# Design review: a nanobody against Lentibacillus NrdH-redoxin

The target is NrdH-redoxin from Lentibacillus, possibly one domain of a longer protein. NrdH-redoxins are small electron carriers that serve ribonucleotide reductase.

Target sequence: MSDQEVIVYTSENSEQCQSLLGKLNQWDIDYKQRNVTENREYLNELQEEGIYGTPATFVNKKVVLGNQVNKIKHALGMMDNYQSYSSFSK

The binder is a nanobody, numbered sequentially along the chain rather than by an antibody scheme.

Starting binder sequence: QVQLVESGGGLVQAGGSLRLSCAASRSFSSIDLVGWYRQAPGKQRELVADIFRGGTTNYADSVKGRFTIARDNAKNTAYLQMNSLKPEDTAVYYCNALRLGSVWEELWGQGTQVTVSS

Computed backbone of the complex, before any changes:
Amino acid sequence: MSDQEVIVYTSENSEQCQSLLGKLNQWDIDYKQRNVTENREYLNELQEEGIYGTPATFVNKKVVLGNQVNKIKHALGMMDNYQSYSSFSK
Amino acid sequence: QVQLVESGGGLVQAGGSLRLSCAASRSFSSIDLVGWYRQAPGKQRELVADIFRGGTTNYADSVKGRFTIARDNAKNTAYLQMNSLKPEDTAVYYCNALRLGSVWEELWGQGTQVTVSS
């Protein structure tokens, strides 16, 4: 098991949340989902962090707001910048 | 533009009851969470009660058993029944509505004064 902990805060019926979870599943990433809809405790956790939107992805202590797939990949250590970077495929 | 319209505040004797209402001024077709905060002079605003669209309710410990929140989704209206009122419940009560999208949309009512005399 890796040292990293991935927690994704989501809201119900959010297209951005569904898209992000789909990417994490495609990458076979172990994550815990915290759905803030109908759960005041999870909603409080985000508001206490000053976060007012979902998805919000925590990779250990680093937070990535929104559907910022490349930032999440970077936080997970899934860097492929030089091997698959689009600069060669202009 | 959506606005929240509050009503039902006033002056009441300790042990009495009041019912607050909060209605959306236009169709607010997907209000995920609606409720009340209150603020007494010199104090921080605090959550009193709220209710999710699916019916999950939350209450501050200080009001459990005395206050009941409900919503009528067809009318985009929430109600706070306040029973067994105490002087400590004296505050301005603010309706709050929250839509839980990718960026949360939050609306506040103008506030209504509740004064509980001993």

The site combines a helical face, including R40, L43 and L46, with nearby loops. It offers a positive charge at R40, a negative one at E38, greasy surface at L43 and L46, and exposed backbone around Y52 to T54. The starting binder covers R40 and E38 mainly with CDR2 and the rest mainly with CDR3, where W104 is the largest contact. Structures and binding outcomes alike are computed here; nothing has been measured.

Each candidate below is compared with the parent sequence, the best design at that point.

1. The first candidate carries L33P+T56Q+N58S. In the parent sequence, L33 (CDR1) and N58 (CDR2) rest against the target's R40, while T56 (CDR2) hydrogen-bonds to E38 through both backbone and side chain. The three mutations together are predicted to make binding much weaker, so the parent sequence stays. The model places no interface with confidence, so the new contacts cannot be read. One plausible factor is proline's rigidity, which may disturb CDR1.

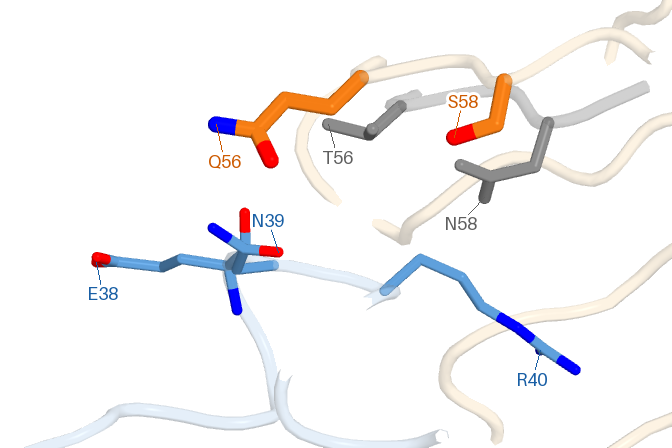
T56Q and N58S near target residues E38, N39 and R40, with old side chains in gray, new ones in orange and the target in blue. Only one of the repeated predictions is pictured each time, with dashes for its possible hydrogen bonds; the text counts only contacts that most of the models share.

2. The next candidate is G54Y+L100Y+W104S. G54 (CDR2) makes a backbone hydrogen bond to E38, and L100 (CDR3) makes one to S11. W104 (CDR3) covers L43, L46, Y52, G53 and T54, and pairs backbone to backbone with Y52. Against the parent sequence, this variant loses heavily on predicted affinity and is dropped. Its pose is too uncertain to interpret, but serine at 104 probably leaves much of the greasy patch uncovered.

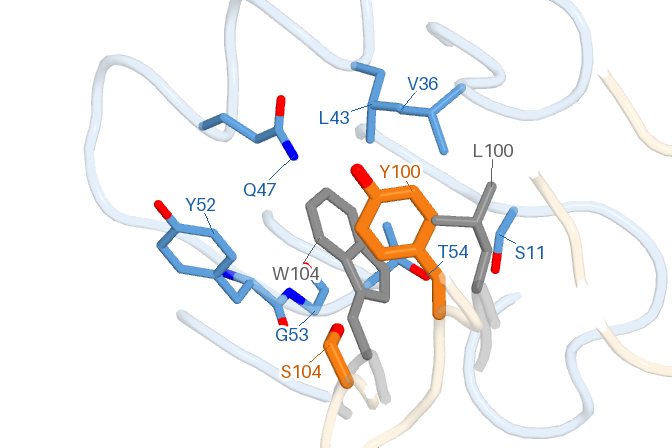
L100Y and W104S, laid onto the earlier design's pose, near target residues S11, L43, Y52, G53 and T54.

3. This candidate pairs D50Y with V103F. D50 (CDR2) forms a salt bridge with the target's R40; V103 (CDR3) only grazes Y52 and G53. Per the model, binding moves downward relative to the parent sequence, by a clear margin, and the parent is kept. No reliable contacts emerge for either new residue. The likely cost is electrostatic: tyrosine has no negative charge to offer R40.

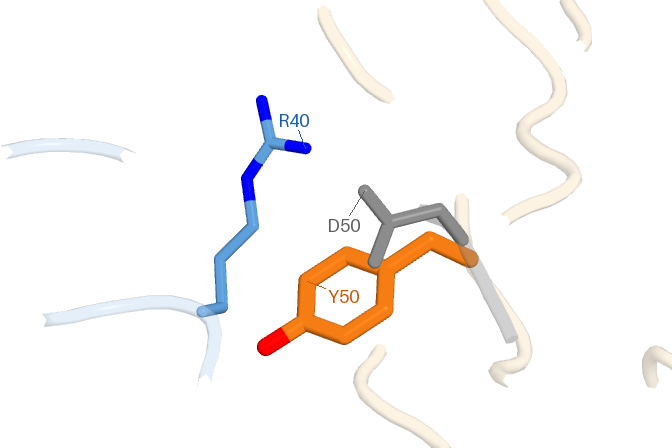
D50Y beside target residue R40.

4. Here the candidate is F52S+G101N. F52 (CDR2) lies across T37, E38, N39 and R40, while G101 (CDR3) has slight contact with G53 and T54. Predicted binding is far worse than that of the parent sequence, which remains in place. The modelled interface is again unsettled. Serine is small and polar, so it probably cannot replace the surface that phenylalanine covers.

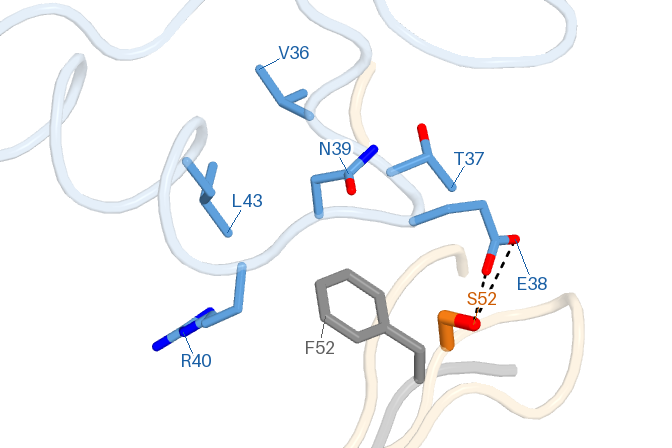
F52S near target residues T37, E38, N39 and R40.

5. The candidate L98M+V103S+W104F changes CDR3 alone. L98 packs against L43, V103 grazes Y52 and G53, and W104 is the broad contact described above. Carrying these mutations, the binder is predicted to attach far more firmly, and the candidate becomes the new parent sequence. F104 keeps L43, Y52, G53, T54 and the backbone pairing with Y52, but gives up L46. M98 has only slight contact with Q47, and S103 touches what V103 did. Elsewhere, L100 now packs on L43 and G101 hydrogen-bonds with T54, while framework Y37 loses its hydrogen bond to R40. The smaller ring may let the loop settle better, though these contacts alone do not account for so large a gain.

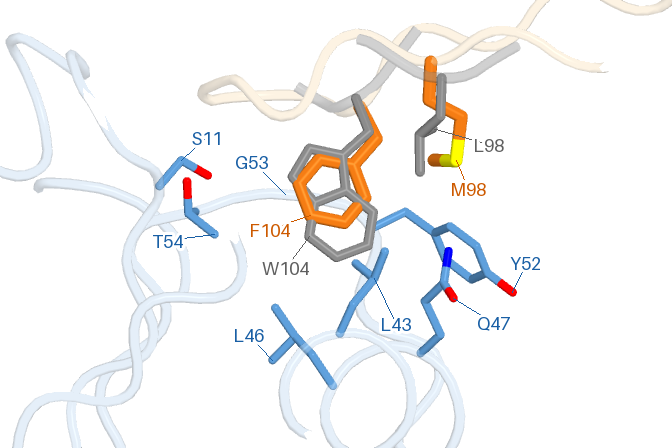
L98M and W104F near target residues L43, L46, Q47, Y52, G53 and T54.

6. Working from that new parent, the candidate is F52Y+G54R+G55F, all in CDR2. F52 still covers T37 to R40, G54 keeps its backbone hydrogen bond to E38, and G55 lies at the edge of E38. The predicted affinity change is a loss, and a large one; the parent sequence stands. The new side chains have no dependable placement. Putting bulk on two glycines may be more than this tight stretch of loop can accept.

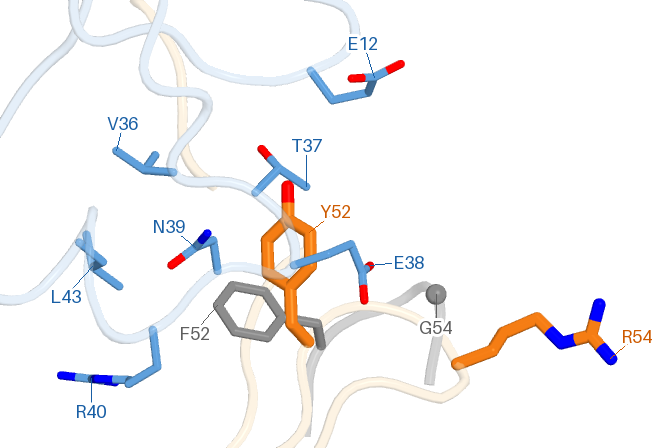
F52Y and G54R, laid onto the earlier design's pose, near target residues T37, E38, N39 and R40.

7. The candidate L33E+S102Q touches CDR1 and CDR3. L33 now has light contact with R40 and L43, and S102 pairs backbone to backbone with T54. Together the mutations are predicted to make binding much weaker, and the parent sequence is retained. No trustworthy pose shows where E33 or Q102 goes. Glutamate might have been drawn to R40, but a charge also sits poorly beside greasy L43.

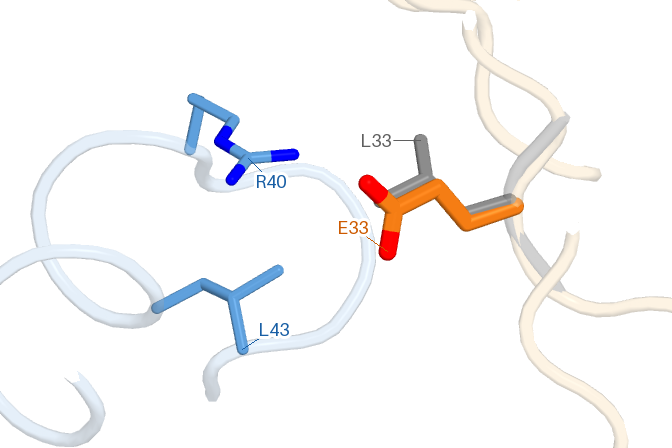
L33E, laid onto the earlier design's pose, near target residues R40 and L43.

8. Next comes F52L+F104Y. F52 spans T37 to R40, and F104 covers L43, Y52, G53 and T54 while pairing with the backbone of Y52. Against the parent sequence, this variant loses by a wide margin on predicted affinity and is set aside. The model does not commit to an interface. Leucine is greasy but lacks the flat aromatic ring, which may matter over this mixed surface.

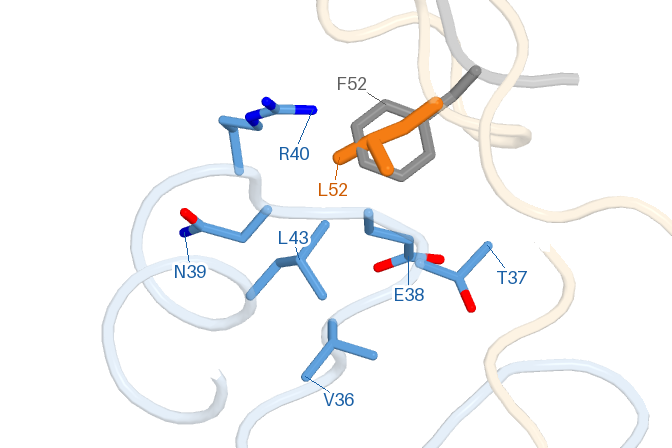
F52L near target residues T37, E38, N39 and R40.

9. The candidate S102Y+S103Y puts two aromatic residues side by side in CDR3. S102 contributes its backbone pairing with T54; S103 has only marginal contact with Y52 and G53. Per the model, binding moves clearly upward, so this candidate becomes the parent sequence. Y102 keeps the pairing with T54, packs on Q16, P55 and G66, and uses its side chain to hydrogen-bond to the backbone of N67. Y103 touches no more than S103 did. The large, partly polar side chain at 102 is the likelier contributor, although the two mutations are not separated.

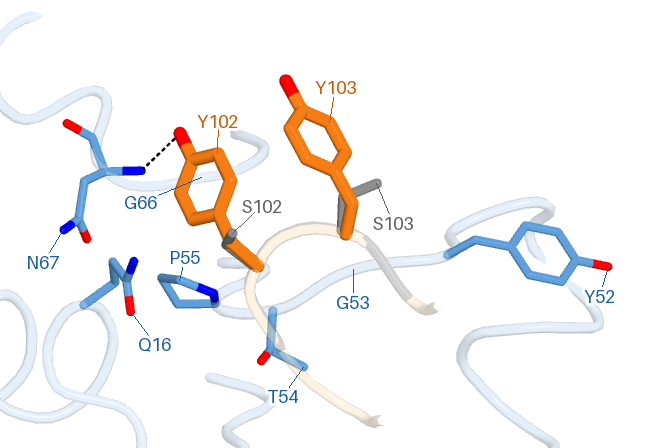
S102Y and S103Y near target residues Q16, Y52, G53, T54, P55, G66 and N67.

10. This candidate combines G54Y+Y102E+F104Y. G54 holds E38 through its backbone, Y102 has the contacts just described, and F104 in this parent also reaches L46. Predicted binding is far worse than that of the parent sequence, which is kept. Y54 does gain contacts, packing on T37 and E38 and hydrogen-bonding to N13. E102, however, retains only Q16, and Y104 no longer covers L46 or T54. The smaller, charged glutamate seems a poor stand-in for tyrosine's ring.

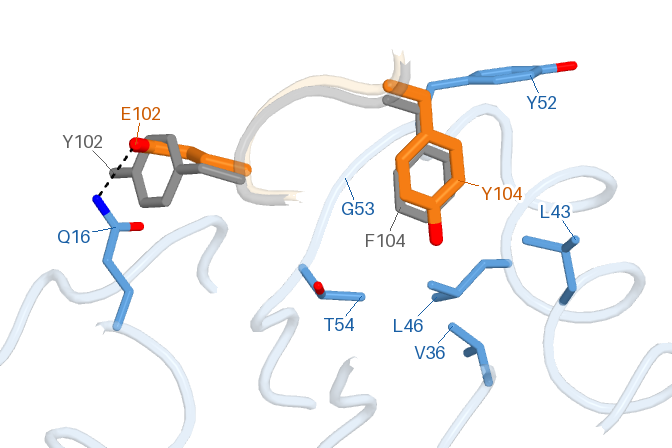
Y102E and F104Y near target residues Q16, L43, L46, Y52, G53 and T54.

11. The candidate is Y102S+F104W, which returns both positions to their starting residues. Y102 reaches Q16, P55, G66 and N67, and F104 fills the patch around L43 and L46. Carrying these mutations, the binder is predicted to attach far less firmly, so the parent sequence holds. W104 keeps every F104 contact and adds Q47. S102 still pairs with T54 and hydrogen-bonds to Q16, but loses P55, G66 and N67, probably because it is too short.

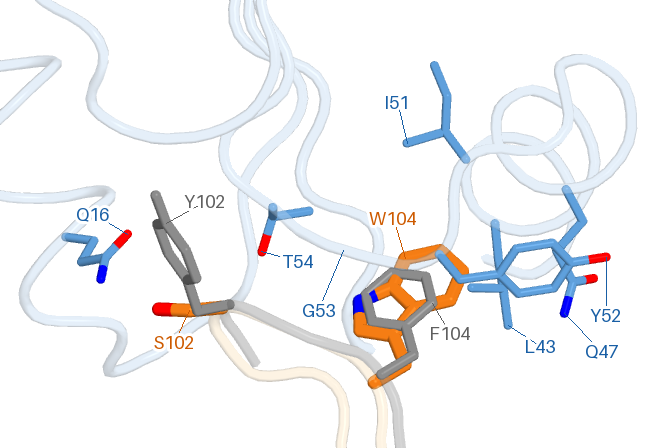
Y102S and F104W near target residues Q16, L43, Q47, Y52, G53 and T54.

12. Y103F+F104S is the next candidate. Y103 brushes Y52 and G53, while F104 is the main greasy contact. The predicted affinity change is a large loss, and the parent sequence is unchanged. The interface cannot be resolved. Y103F is a modest change on paper, so the missing ring at 104 is the more likely problem.

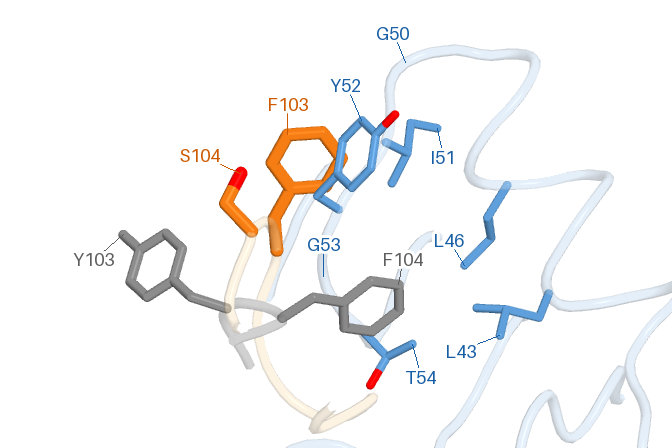
Y103F and F104S, laid onto the earlier design's pose, near target residues L43, L46, Y52, G53 and T54.

13. The candidate D50Y+F52V+F104Y alters the salt bridge to R40, the aromatic cover over T37 to R40, and the ring on L43 and L46. These mutations are predicted to make binding much weaker, and the parent sequence continues. No firm contacts are modelled. Removing the charge opposite R40 is one likely cost, but the three effects cannot be told apart.

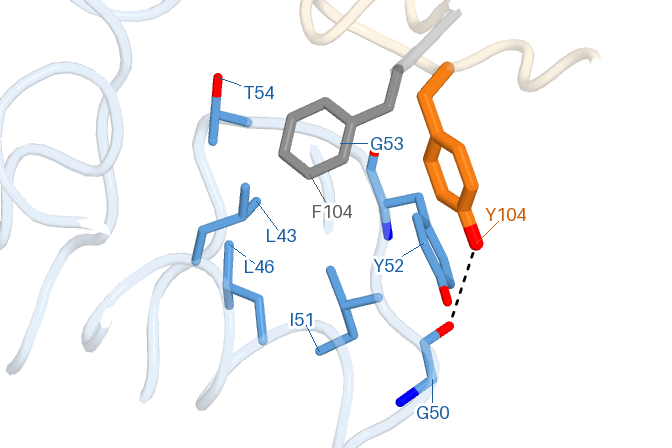
F104Y near target residues L43, L46, Y52, G53 and T54.

14. Now the candidate is L100I+G101F. L100 packs on L43 and makes a backbone hydrogen bond to S11; G101 hydrogen-bonds with T54 through its backbone. Against the parent sequence, the variant loses badly on predicted affinity and goes no further. Its placement is unclear. Isoleucine is about leucine's size, so the bulky ring replacing a glycine close to T54 is the stronger suspect.

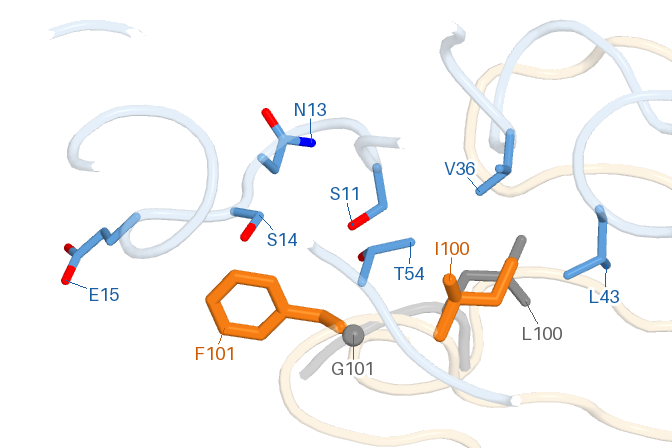
L100I and G101F near target residues S11, V36, L43 and T54.

15. The candidate L33T+L100P+Y102G spreads across CDR1 and CDR3. L33 lightly contacts R40 and L43, L100 holds S11 and L43, and Y102 reaches from Q16 to N67. Per the model, binding moves sharply downward, leaving the parent sequence in place. The contacts cannot be assigned with confidence. Glycine has no side chain to replace tyrosine's, which probably contributes.

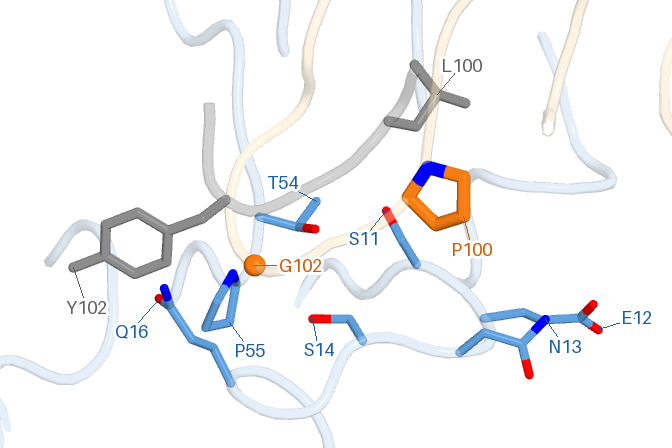
L100P and Y102G near target residues S11, Q16, T54 and P55.

16. This candidate, Y102T+F104L, trims both CDR3 aromatics, with their contacts at Q16 to N67 and at L43 to T54. Predicted binding is plainly worse than that of the parent sequence, which stays. T102 keeps Q16 and the T54 pairing but not P55, G66 or N67. L104 keeps the backbone pairing and packs on Y52 and G53 only. G101 gains a backbone hydrogen bond to S11 and loses its backbone pairing with T54. Less side-chain surface is the simplest explanation.

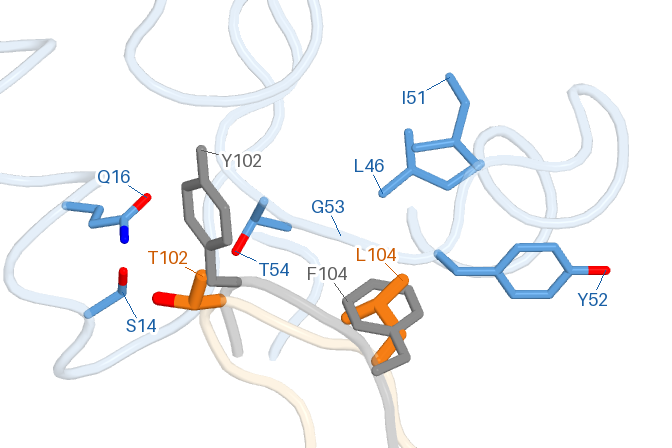
Y102T and F104L near target residues Q16, L46, Y52, G53 and T54.

17. The last candidate is L33A+F52M. L33 has its light contact with R40 and L43, and F52 covers T37, E38, N39 and R40. Carrying these mutations, the binder is predicted to attach far less firmly, and the parent sequence is retained. A33 has no steady contact, and M52 packs only on T37. D32 gains T37 and L100 gains V36, but T56 loses its side-chain hydrogen bond to E38. Methionine's narrower side chain probably covers this surface less well.

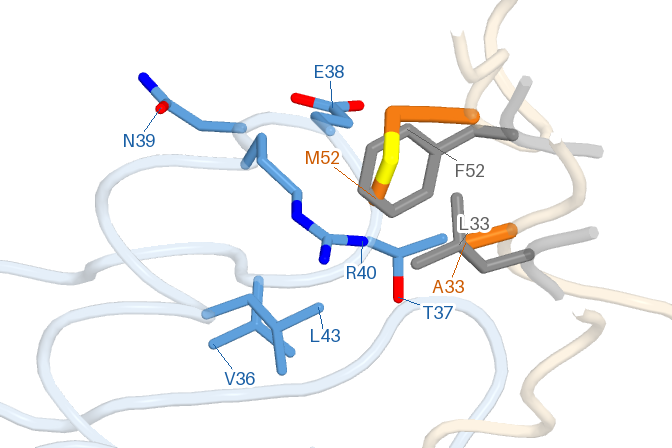
L33A and F52M near target residues T37, E38, N39, R40 and L43.

The overall best is therefore the candidate from paragraph 9, which differs from the starting binder by L98M+S102Y+V103Y+W104F. It is predicted to bind far better than the start, with moderate confidence in its modelled interface.

Final binder sequence: QVQLVESGGGLVQAGGSLRLSCAASRSFSSIDLVGWYRQAPGKQRELVADIFRGGTTNYADSVKGRFTIARDNAKNTAYLQMNSLKPEDTAVYYCNAMRLGYYFEELWGQGTQVTVSS

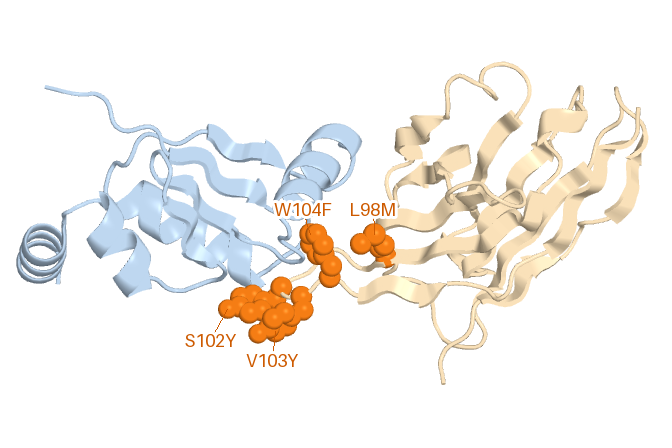
The whole final complex, with the target in pale blue, the binder in pale orange and the side chains that differ from the start as orange spheres.

**What this target wants from a binder**

Every candidate carried at least two mutations, so these lessons are what the predictions favor, not isolated effects. In CDR2, they favor a negative charge at D50 facing R40, and phenylalanine at 52 over T37 to R40: serine, tyrosine, leucine, valine and methionine all appear in losing candidates. G54 is best left small, since tyrosine and arginine there both accompany losses, and T56 is worth keeping for its hydrogen bonds to E38.

In CDR3, position 104 wants a greasy aromatic ring against L43, L46 and the Y52 to T54 loop. Phenylalanine is favored; tryptophan, tyrosine, leucine and serine all sit in weaker candidates. Position 102 wants a large aromatic side chain that can also hydrogen-bond, as tyrosine does at N67, and glutamate, serine, threonine and glycine fall short in their combinations. L100 and G101 are best left alone, as is L33 in CDR1 despite its light contact. The separate value of M98 and Y103 remains unknown, since neither shows much contact.

Avoid trimming the aromatics, adding bulk to the glycines, or removing the charge that faces R40.